# A nanobody against a death-on-curing family toxin

The target was a death-on-curing family toxin from a type II toxin-antitoxin system of Bacillaceae.

Target sequence: MKFEYLTYEDIIDIHDLALERYGGLQGHDKGCIEAKVAMPQEGFGDFEYYPRLFQKAAVYMYFITINHCFKDGNKRSGYLAASTFLNLNGYRIIVGNEELFNKCIEIADKKSRPILEDVEMWLEKYSEIYDYENDLDV

Starting nanobody, numbered sequentially along the chain: EVQLVESGGGLVQPGGSLRLSCVGSGRTSRILAMGWYRQAPGQEPEFLARIDKDGDTKYADSVKGRFTISRDLAKSTVYLQMDYLKPEDTAVYYCNAITRVGFQQAWGQGTQVTVSS

Predicted starting complex, target first:
């Protein structure tokens, strides 16, 4: 199955949006971000380490949150990346930004950090089919 | 975020034409689609036309053949050419954009089009 993935520019734009909405300092490690861009498609030959849609969304959320590629806004960027990736691939997350942020707090806490599979299941549970080209929010 | 500003509305006689413009500013580099809607007083908003990032267009049946959507990617601008205007086209016309990042629907404040003798 072919998915639409986030680019380096997407991740930068996501972070800019996060800082615009929630504040924080600019700054990032380009190589770190490039690795996060590549990660959802990593594998060996035709084998993908993360083949499922919600697994890939979880990879964005999880590793952007914990790898500190940005000076600030890593948690916000993490869930906005997952949300954007899902929207591009026909789903939307149905819980609000505060619940998403709290999940990222949980991911960031080494003592209570869920495993990646838990984040995948959580994202799938709280997502629904979404066609952004035909939605009207008035 | 993205800000949208419409222009080109006004008073026009039946059978006349108007060209609306919508200029985006802010985070416009990754807009997935832009379009036009209208709303007459006391009515639900009506979809008119949309153009996506690949240049593909969609029109509501009510305006197909009379309205043409187009864009200038370099200026983050979308246009609505409206021909053969009728009194029923009287409404506030709104520009809309959906951004790739954050999937924000941005709306302009609207421009009034009045078709009257």
């Amino acid at each position: 199955m072919k998915f639409e993935y986030l680019t380096y520019e997407d991740i930068i734009d996501i972070h800019d949006l996060a800082l615009e909405r929630y504040g924080g300092l600019q700054g990032h490690d380009k190589g770190c971000i490039e690795a996060k861009v590549a990660m959802p498609q990593e594998g060996f030959g035709d084998f993908e380490y993360y083949p499922r849609l919600f697994q890939k969304a979880a990879v964005y959320m999880y590793f952007i949150t914990i790898n500190h590629c940005f000076k600030d806004g890593n948690k916000r960027s993490g869930y906005l990346a997952a949300s954007t990736f899902l929207n591009l691939n026909g789903y939307r997350i149905i819980v609000g930004n505060e619940e998403l942020f709290n999940k990222c707090i949980e991911i960031a806490d080494k003592k209570s950090r869920p495993i990646l599979e838990d984040v995948e299941m959580w994202l799938e549970k709280y997502s629904e089919i979404y066609d952004y080209e035909n939605d009207l929010d008035v | 975020e993205v800000q949208l500003v419409e222009s080109g509305g006004g008073l026009v006689q039946p059978g006349g034409s108007l060209r609306l413009s919508c200029v985006g500013s802010g985070r416009t580099s990754r807009i997935l689609a832009m379009g036009w809607y209208r709303q007459a007083p006391g009515q639900e908003p009506e979809f008119l036309a949309r153009i996506d990032k690949d240049g593909d267009t969609k029109y509501a049946d009510s305006v197909k053949g009379r309205f043409t959507i187009s864009r200038d990617l370099a200026k983050s601008t979308v246009y609505l050419q409206m021909d053969y205007l009728k009194p029923e086209d009287t409404a506030v016309y709104y520009c809309n954009a959906i951004t790739r990042v954050g999937f924000q629907q941005a709306w302009g404040q609207g421009t009034q089009v009045t078709v009257s003798s």

All structures and binding outcomes here were predicted by modelling the interface, and none was measured.

## 1. Positions 100 and 101

Tyrosine in place of Arg100, with isoleucine in place of Val101, was evaluated for its effect on binding, and the prediction was unfavorable. In the starting CDR3 loop, Arg100 formed salt bridges with the target's Glu4 and Asp10 and lay against its Leu88, while Val101 met the target's Asp13, Ile14 and Leu17. The variant could not be placed reliably, and the effects of the mutations could not be separated. The starting design remained the current lead.

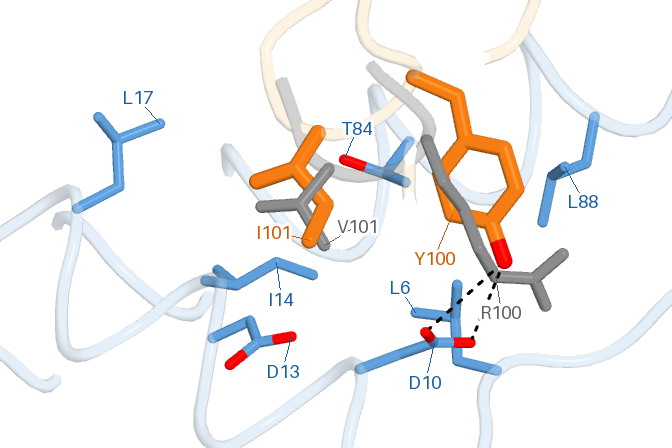
Tyrosine and isoleucine in place of Arg100 and Val101, with old side chains gray, new ones orange, and target residues including Asp10, Ile14 and Leu88 blue. These views use one predicted model apiece and draw its polar contacts as dashes; the text counts only contacts that most of the models share.

## 2. Position 103

The predicted effect of leucine in place of Phe103 was that binding became neither stronger nor weaker. The CDR3 phenylalanine had rested against the target's Asn87, Leu88, Tyr130 and Tyr132, and leucine reached all but Leu88. An aliphatic side chain could apparently stand in for the ring on this partly aromatic surface. The mutation was not retained.

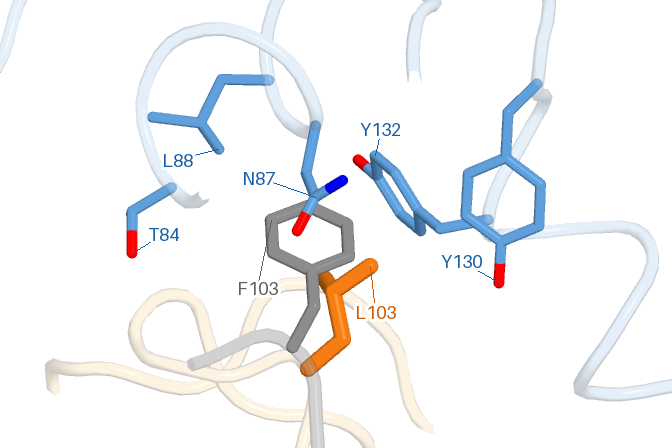
Leucine in place of Phe103, beside the target's Asn87, Leu88, Tyr130 and Tyr132.

## 3. Position 100

With tyrosine in place of Arg100 as the only mutation, predicted binding deteriorated. Again no dependable pose emerged, so this change was harmful even with the binder's Val101 intact. A neutral ring cannot form salt bridges with the target's Glu4 and Asp10, which plausibly explained the loss. Arginine stayed.

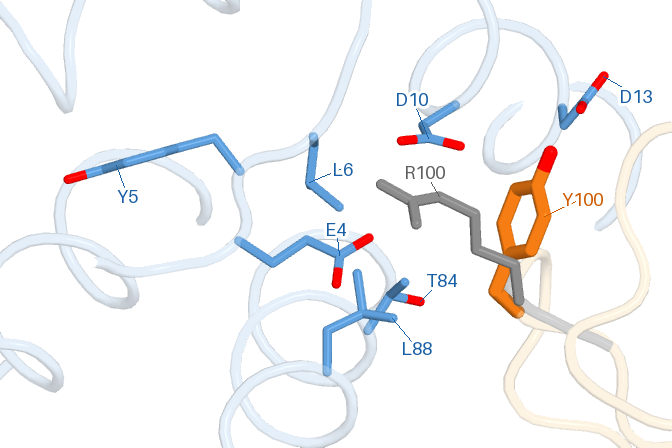
Tyrosine in place of Arg100, with the variant laid onto the earlier pose near the target's Glu4, Asp10 and Leu88.

## 4. Position 102

With leucine in place of Gly102, modelled binding appeared enhanced. This CDR3 glycine had offered only a backbone hydrogen bond to the target's Thr84. Leucine preserved that bond and extended a side chain onto the target's Leu80 and Ser83. Contacts also shifted elsewhere, but the simplest inference was that leucine buried more of a target helix without disturbing the backbone interaction. This design became the current lead.

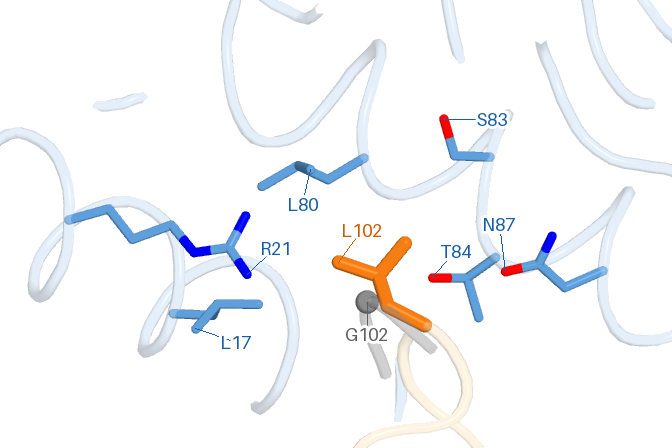
Leucine in place of Gly102, beside the target's Leu80, Ser83 and Thr84.

## 5. Positions 53 and 104

Arginine in place of Lys53 and leucine in place of Gln104 were predicted to leave the nanobody binding about as tightly as before. Neither residue at CDR2 position 53 engaged the target consistently, and in CDR3 leucine leaned on the target's Leu17 as glutamine had. Elsewhere, a salt bridge to the target's Asp16 appeared while another to its Glu133 vanished. The current lead was unchanged.

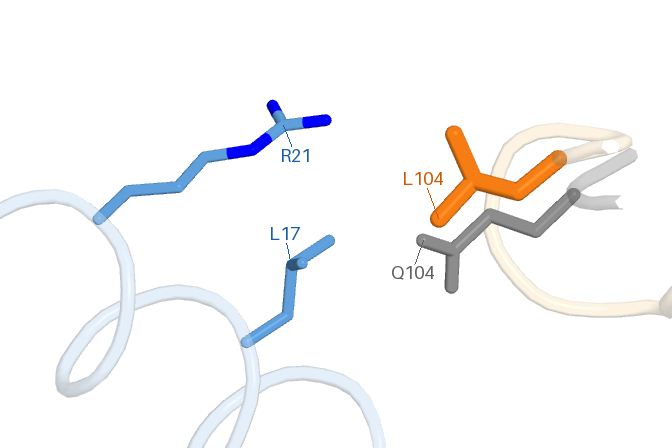
Leucine in place of Gln104, near the target's Leu17 and Arg21.

## 6. Positions 33 and 58

The design with leucine in place of Ala33 and alanine in place of Lys58 was compared with the current lead, and its predicted binding was judged equivalent. In CDR1, leucine kept alanine's contact with the target's Tyr132 and also reached Glu133. In CDR2, removing lysine sacrificed salt bridges to the target's Glu133 and Asp137. The effects may have cancelled, or both may have been small. Neither mutation was kept.

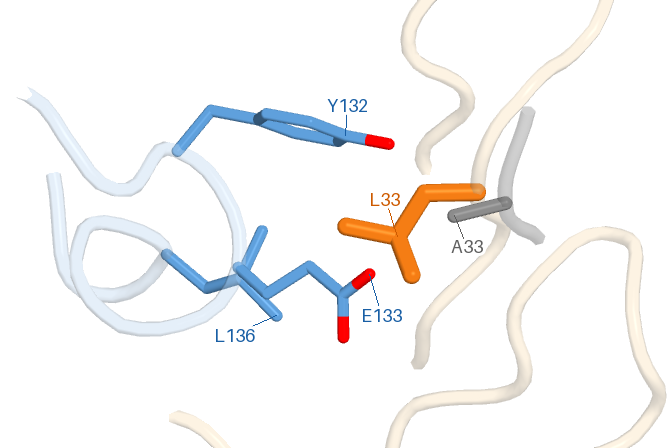
Leucine in place of Ala33, near the target's Tyr132, Glu133 and Leu136.

## 7. Position 27

Serine in place of Arg27 was assessed, and the predicted effect on binding was neutral. The CDR1 arginine had paired with the target's Asp13, whereas serine made no lasting contact. That salt bridge seemed dispensable, as can happen when an ion pair barely repays the cost of displacing water. The current lead stood.

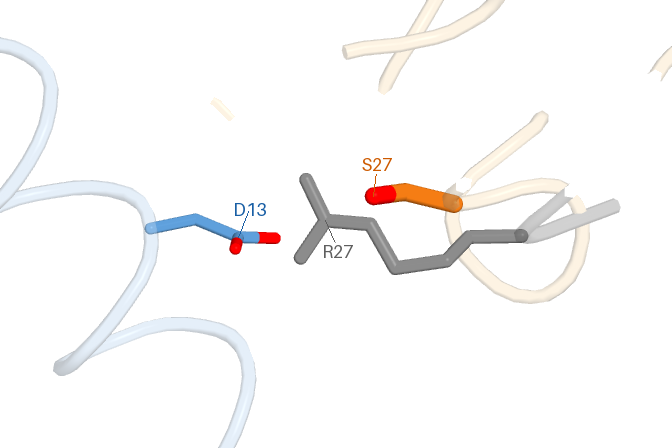
Serine in place of Arg27, near the target's Asp13.

## 8. Position 100

The expected effect of asparagine in place of Arg100 was much weaker binding. In the current lead, arginine bridged the target's Glu4 and Asp10, hydrogen-bonded to its Tyr5 backbone and touched its Leu88. The variant had no reliable pose. Asparagine is polar but short and uncharged, so polarity alone seemed insufficient here. The mutation was discarded.

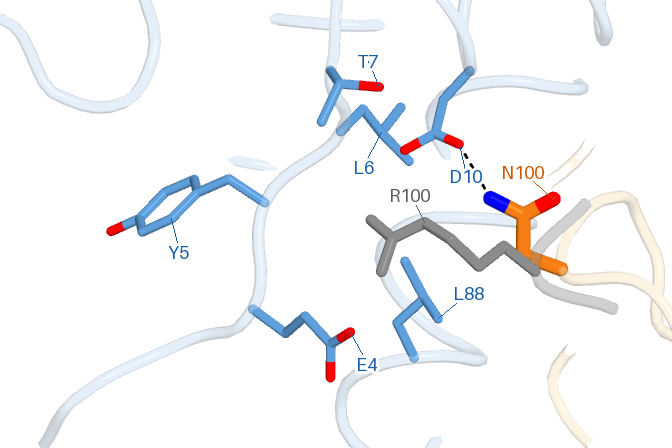
Asparagine in place of Arg100, with the target's Glu4, Tyr5, Asp10 and Leu88.

## 9. Positions 58 and 103

For the design with histidine in place of Lys58 and asparagine in place of Phe103, computed binding deteriorated. Histidine lost the salt bridges to the target's Glu133 and Asp137. Asparagine hydrogen-bonded to the target's Tyr130 and still met Tyr132, but no longer covered Asn87 or Leu88. Since design 6 had tolerated the loss of Lys58, reduced nonpolar contact at position 103 was the likelier cause, though it was not isolated. Both mutations were dropped.

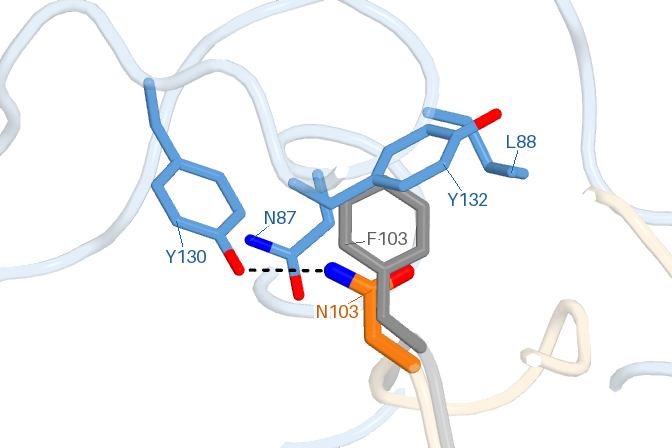
Asparagine in place of Phe103, beside the target's Asn87, Leu88, Tyr130 and Tyr132.

## 10. Position 103

With valine in place of Phe103, modelled binding appeared diminished. Valine retained contact with the target's Asn87, Leu88 and Tyr132 but fell short of Tyr130, and the binder's neighboring Leu102 lost touch with the target's Ser83. Hydrophobic character apparently had to come with sufficient reach. The current lead kept phenylalanine.

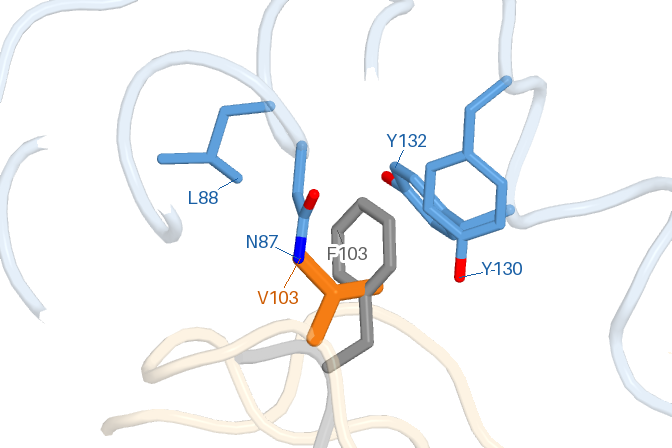
Valine in place of Phe103, beside the target's Asn87, Leu88, Tyr130 and Tyr132.

## 11. Positions 27 and 30

Methionine in place of Arg27 and lysine in place of Arg30 were predicted to leave the nanobody binding less tightly. Both CDR1 arginines had paired with the target's Asp13, and Arg30 had also bridged to its Asp10 and touched its Glu9. Methionine made no persistent contact, and lysine only grazed Asp13. Losing these interactions with the acidic helix, with nothing in exchange, may have accounted for the decline. The design was set aside.

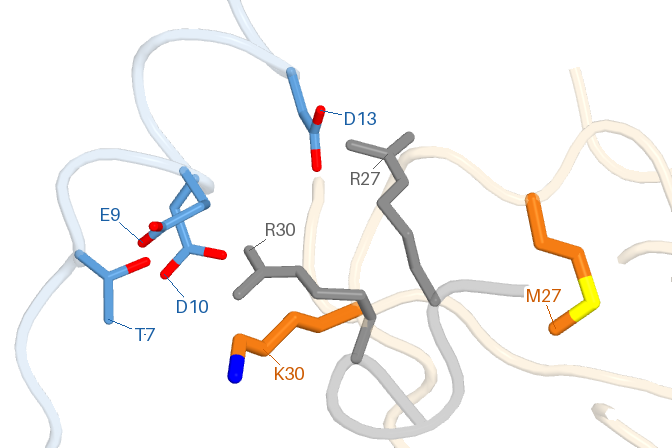
Methionine and lysine in place of Arg27 and Arg30, near the target's Glu9, Asp10 and Asp13.

## 12. Positions 32 and 100

The design with proline in place of Leu32 and threonine in place of Arg100 was weighed against the current lead, and its predicted binding was judged far worse. CDR1 position 32 only brushed the target before and after. Threonine gave up arginine's salt bridges and backbone hydrogen bond, scarcely reaching the target's Asp10 and Thr84. The binder's Arg30 and Lys53 paired with the target's Glu4 instead, without rescuing the design. Proline may have contributed, but the result matched the other losses of Arg100. Neither mutation was kept.

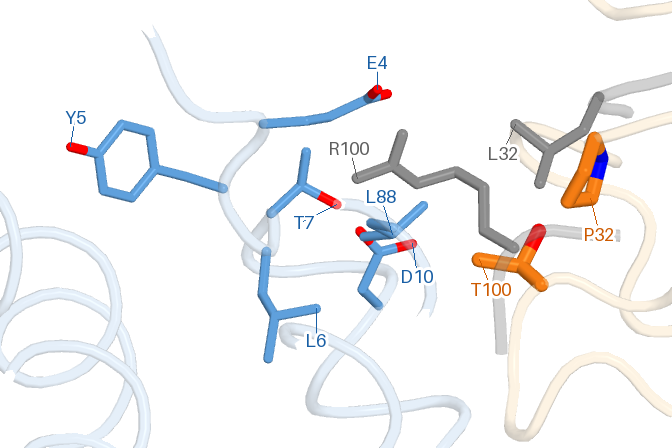
Threonine and proline in place of Arg100 and Leu32, with the target's Glu4, Tyr5, Asp10 and Leu88.

## 13. Position 98

Leucine in place of Ile98 was evaluated, and the binding prediction was unfavorable. Both isomers sat against the target's Tyr132 and Leu136, so the direct contacts of this CDR3 residue did not explain the result. Altered branching may have shifted nearby packing, since the binder's Ala33 and Leu102 parted from the target's Tyr132 and Ser83, respectively. Isoleucine stayed.

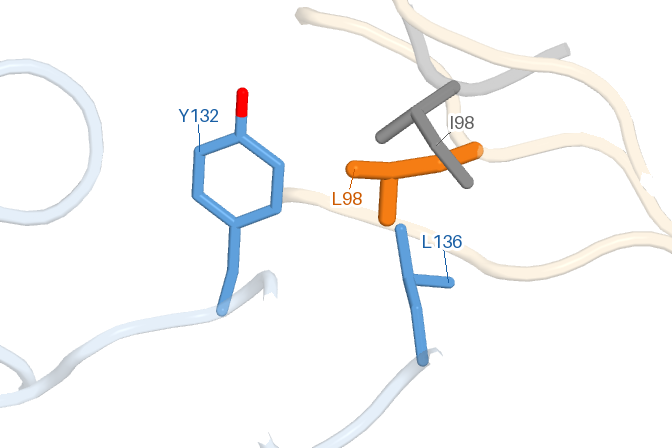
Leucine in place of Ile98, beside the target's Tyr132 and Leu136.

## 14. Positions 30 and 103

The predicted effect of glutamine in place of Arg30, together with leucine in place of Phe103, was stronger binding. Glutamine exchanged salt bridges with the target's Asp10 and Asp13 for a hydrogen bond to its Glu9. Leucine again met the target's Asn87, Tyr130 and Tyr132 while giving up Leu88.

These contacts offered no obvious reason for the gain. Leucine alone had been neutral in design 2, but in a different background, so neither mutation could be credited separately. Both passed into the new current lead.

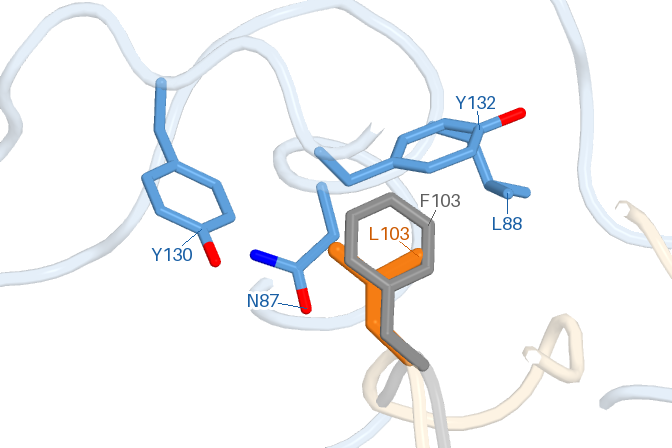
Leucine in place of Phe103, with the target's Asn87, Leu88, Tyr130 and Tyr132.

## 15. Positions 52 and 104

For the design with asparagine in place of Asp52 and leucine in place of Gln104, computed binding improved. The CDR2 aspartate had held a negative charge close to the target's Glu133. Asparagine, similar in size but neutral, kept the contact and formed a hydrogen bond. Position 104 stayed against the target's Leu17.

Relief of charge repulsion was the more plausible explanation, as Leu104 had appeared in the neutral design 5, although asparagine was never tested alone. This design became the current lead.

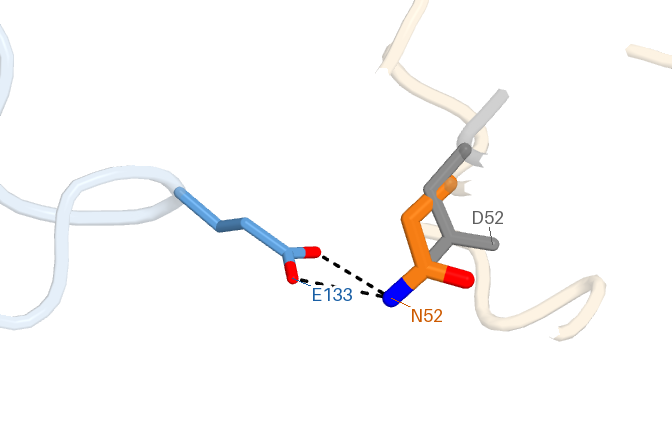
Asparagine in place of Asp52, beside the target's Glu133.

## 16. Positions 102 and 103

With lysine in place of Leu102 and tyrosine in place of Leu103, modelled binding appeared greatly diminished. Leu102 had nestled against the target's Leu17, Leu80 and Ser83, with its backbone bonded to Thr84. Lysine abandoned these for a salt bridge with the target's Asp135. Tyrosine left the target's Asn87, Tyr130 and Tyr132 for its Leu17, Arg21 and Leu80. The rearrangement suggested that the earlier fit could not accommodate the charge, the larger polar ring, or both. The current lead stood.

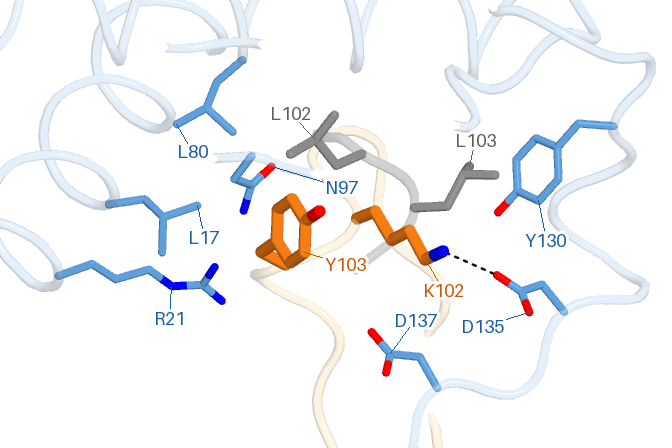
Lysine and tyrosine in place of Leu102 and Leu103, with the old binder laid onto the new pose near the target's Leu17, Arg21, Leu80 and Asp135.

## 17. Positions 104 and 105

Phenylalanine in place of both Leu104 and Gln105 was predicted to leave the nanobody binding far less tightly. Position 104 lost its hold on the target's Leu17. At neighboring CDR3 position 105, the ring still met the target's Leu136 but could not reproduce glutamine's hydrogen bond to the Asp137 backbone. Either loss could have mattered, and neither mutation was retained.

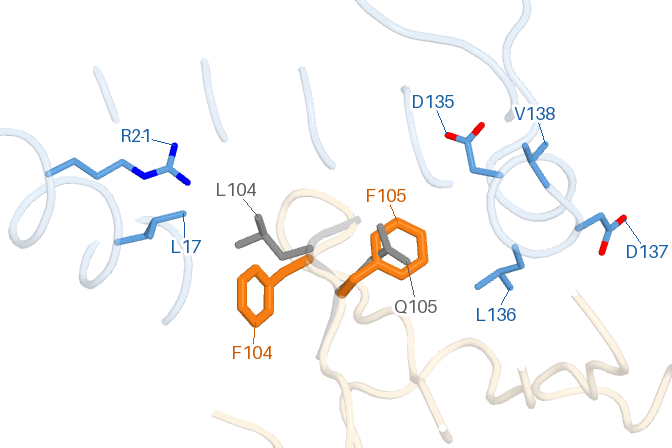
Phenylalanines in place of Leu104 and Gln105, near the target's Leu17, Leu136 and Asp137.

## 18. Position 98

The design with tryptophan in place of Ile98 was compared with the current lead, and its predicted binding was judged worse. Tryptophan kept contact with the target's Leu136 but traded Tyr132 for Asp135, and the binder's Arg50 lost its hydrogen bond to the target's Glu133 backbone. Together with design 13, this suggested that shape mattered more here than hydrophobic bulk. Isoleucine was kept.

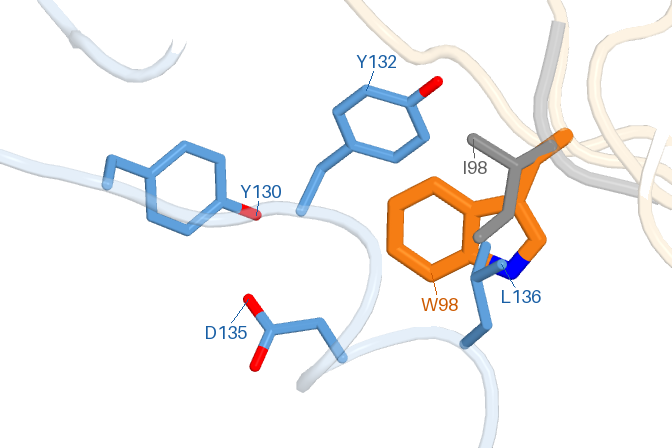
Tryptophan in place of Ile98, near the target's Tyr132, Asp135 and Leu136.

## The final design and the target's preferences

Design 15 was the best overall, with predicted binding far better than at the start and a confidently modelled interface. It carried glutamine in place of Arg30, asparagine in place of Asp52, and leucines in place of Gly102, Phe103 and Gln104.

Final sequence: EVQLVESGGGLVQPGGSLRLSCVGSGRTSQILAMGWYRQAPGQEPEFLARINKDGDTKYADSVKGRFTISRDLAKSTVYLQMDYLKPEDTAVYYCNAITRVLLLQAWGQGTQVTVSS

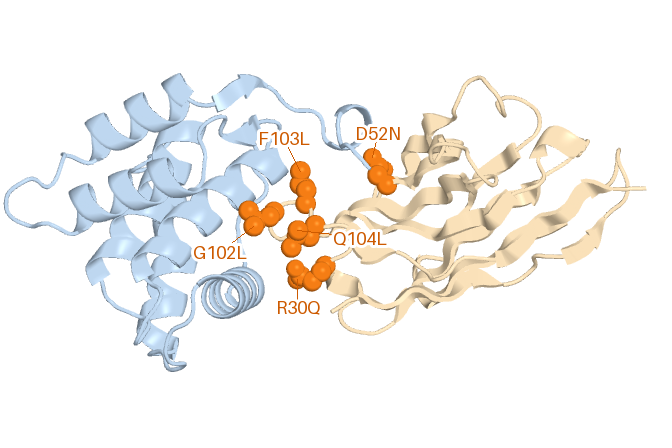
The final complex, with the target pale blue, the binder pale orange, and side chains that differ from the start shown as orange spheres.

The predictions favored an interface carried by CDR3, with a charged anchor amid nonpolar side chains. Arg100 engaged the target's Glu4 and Asp10, and every design lacking it fared worse. Isoleucine suited position 98, against the target's Tyr132 and Leu136, and leucine suited position 102, against its Leu17, Leu80 and Ser83. Position 103 called for a hydrophobic residue long enough to reach the target's Tyr130, such as leucine or phenylalanine. Val101 and Leu104 covered the target's Ile14 and Leu17, while Gln105 bonded to its Asp137 backbone.

Outside CDR3, the favored design had neutral amides at positions 30 and 52, each introduced alongside another mutation, and the salt bridge from Arg27 seemed optional. The models argued against reshaping Ile98 or shortening residue 103. Less directly, paired mutations cautioned against an acidic residue facing the target's Glu133, methionine and lysine at positions 27 and 30, lysine and tyrosine at 102 and 103, and phenylalanines at 104 and 105.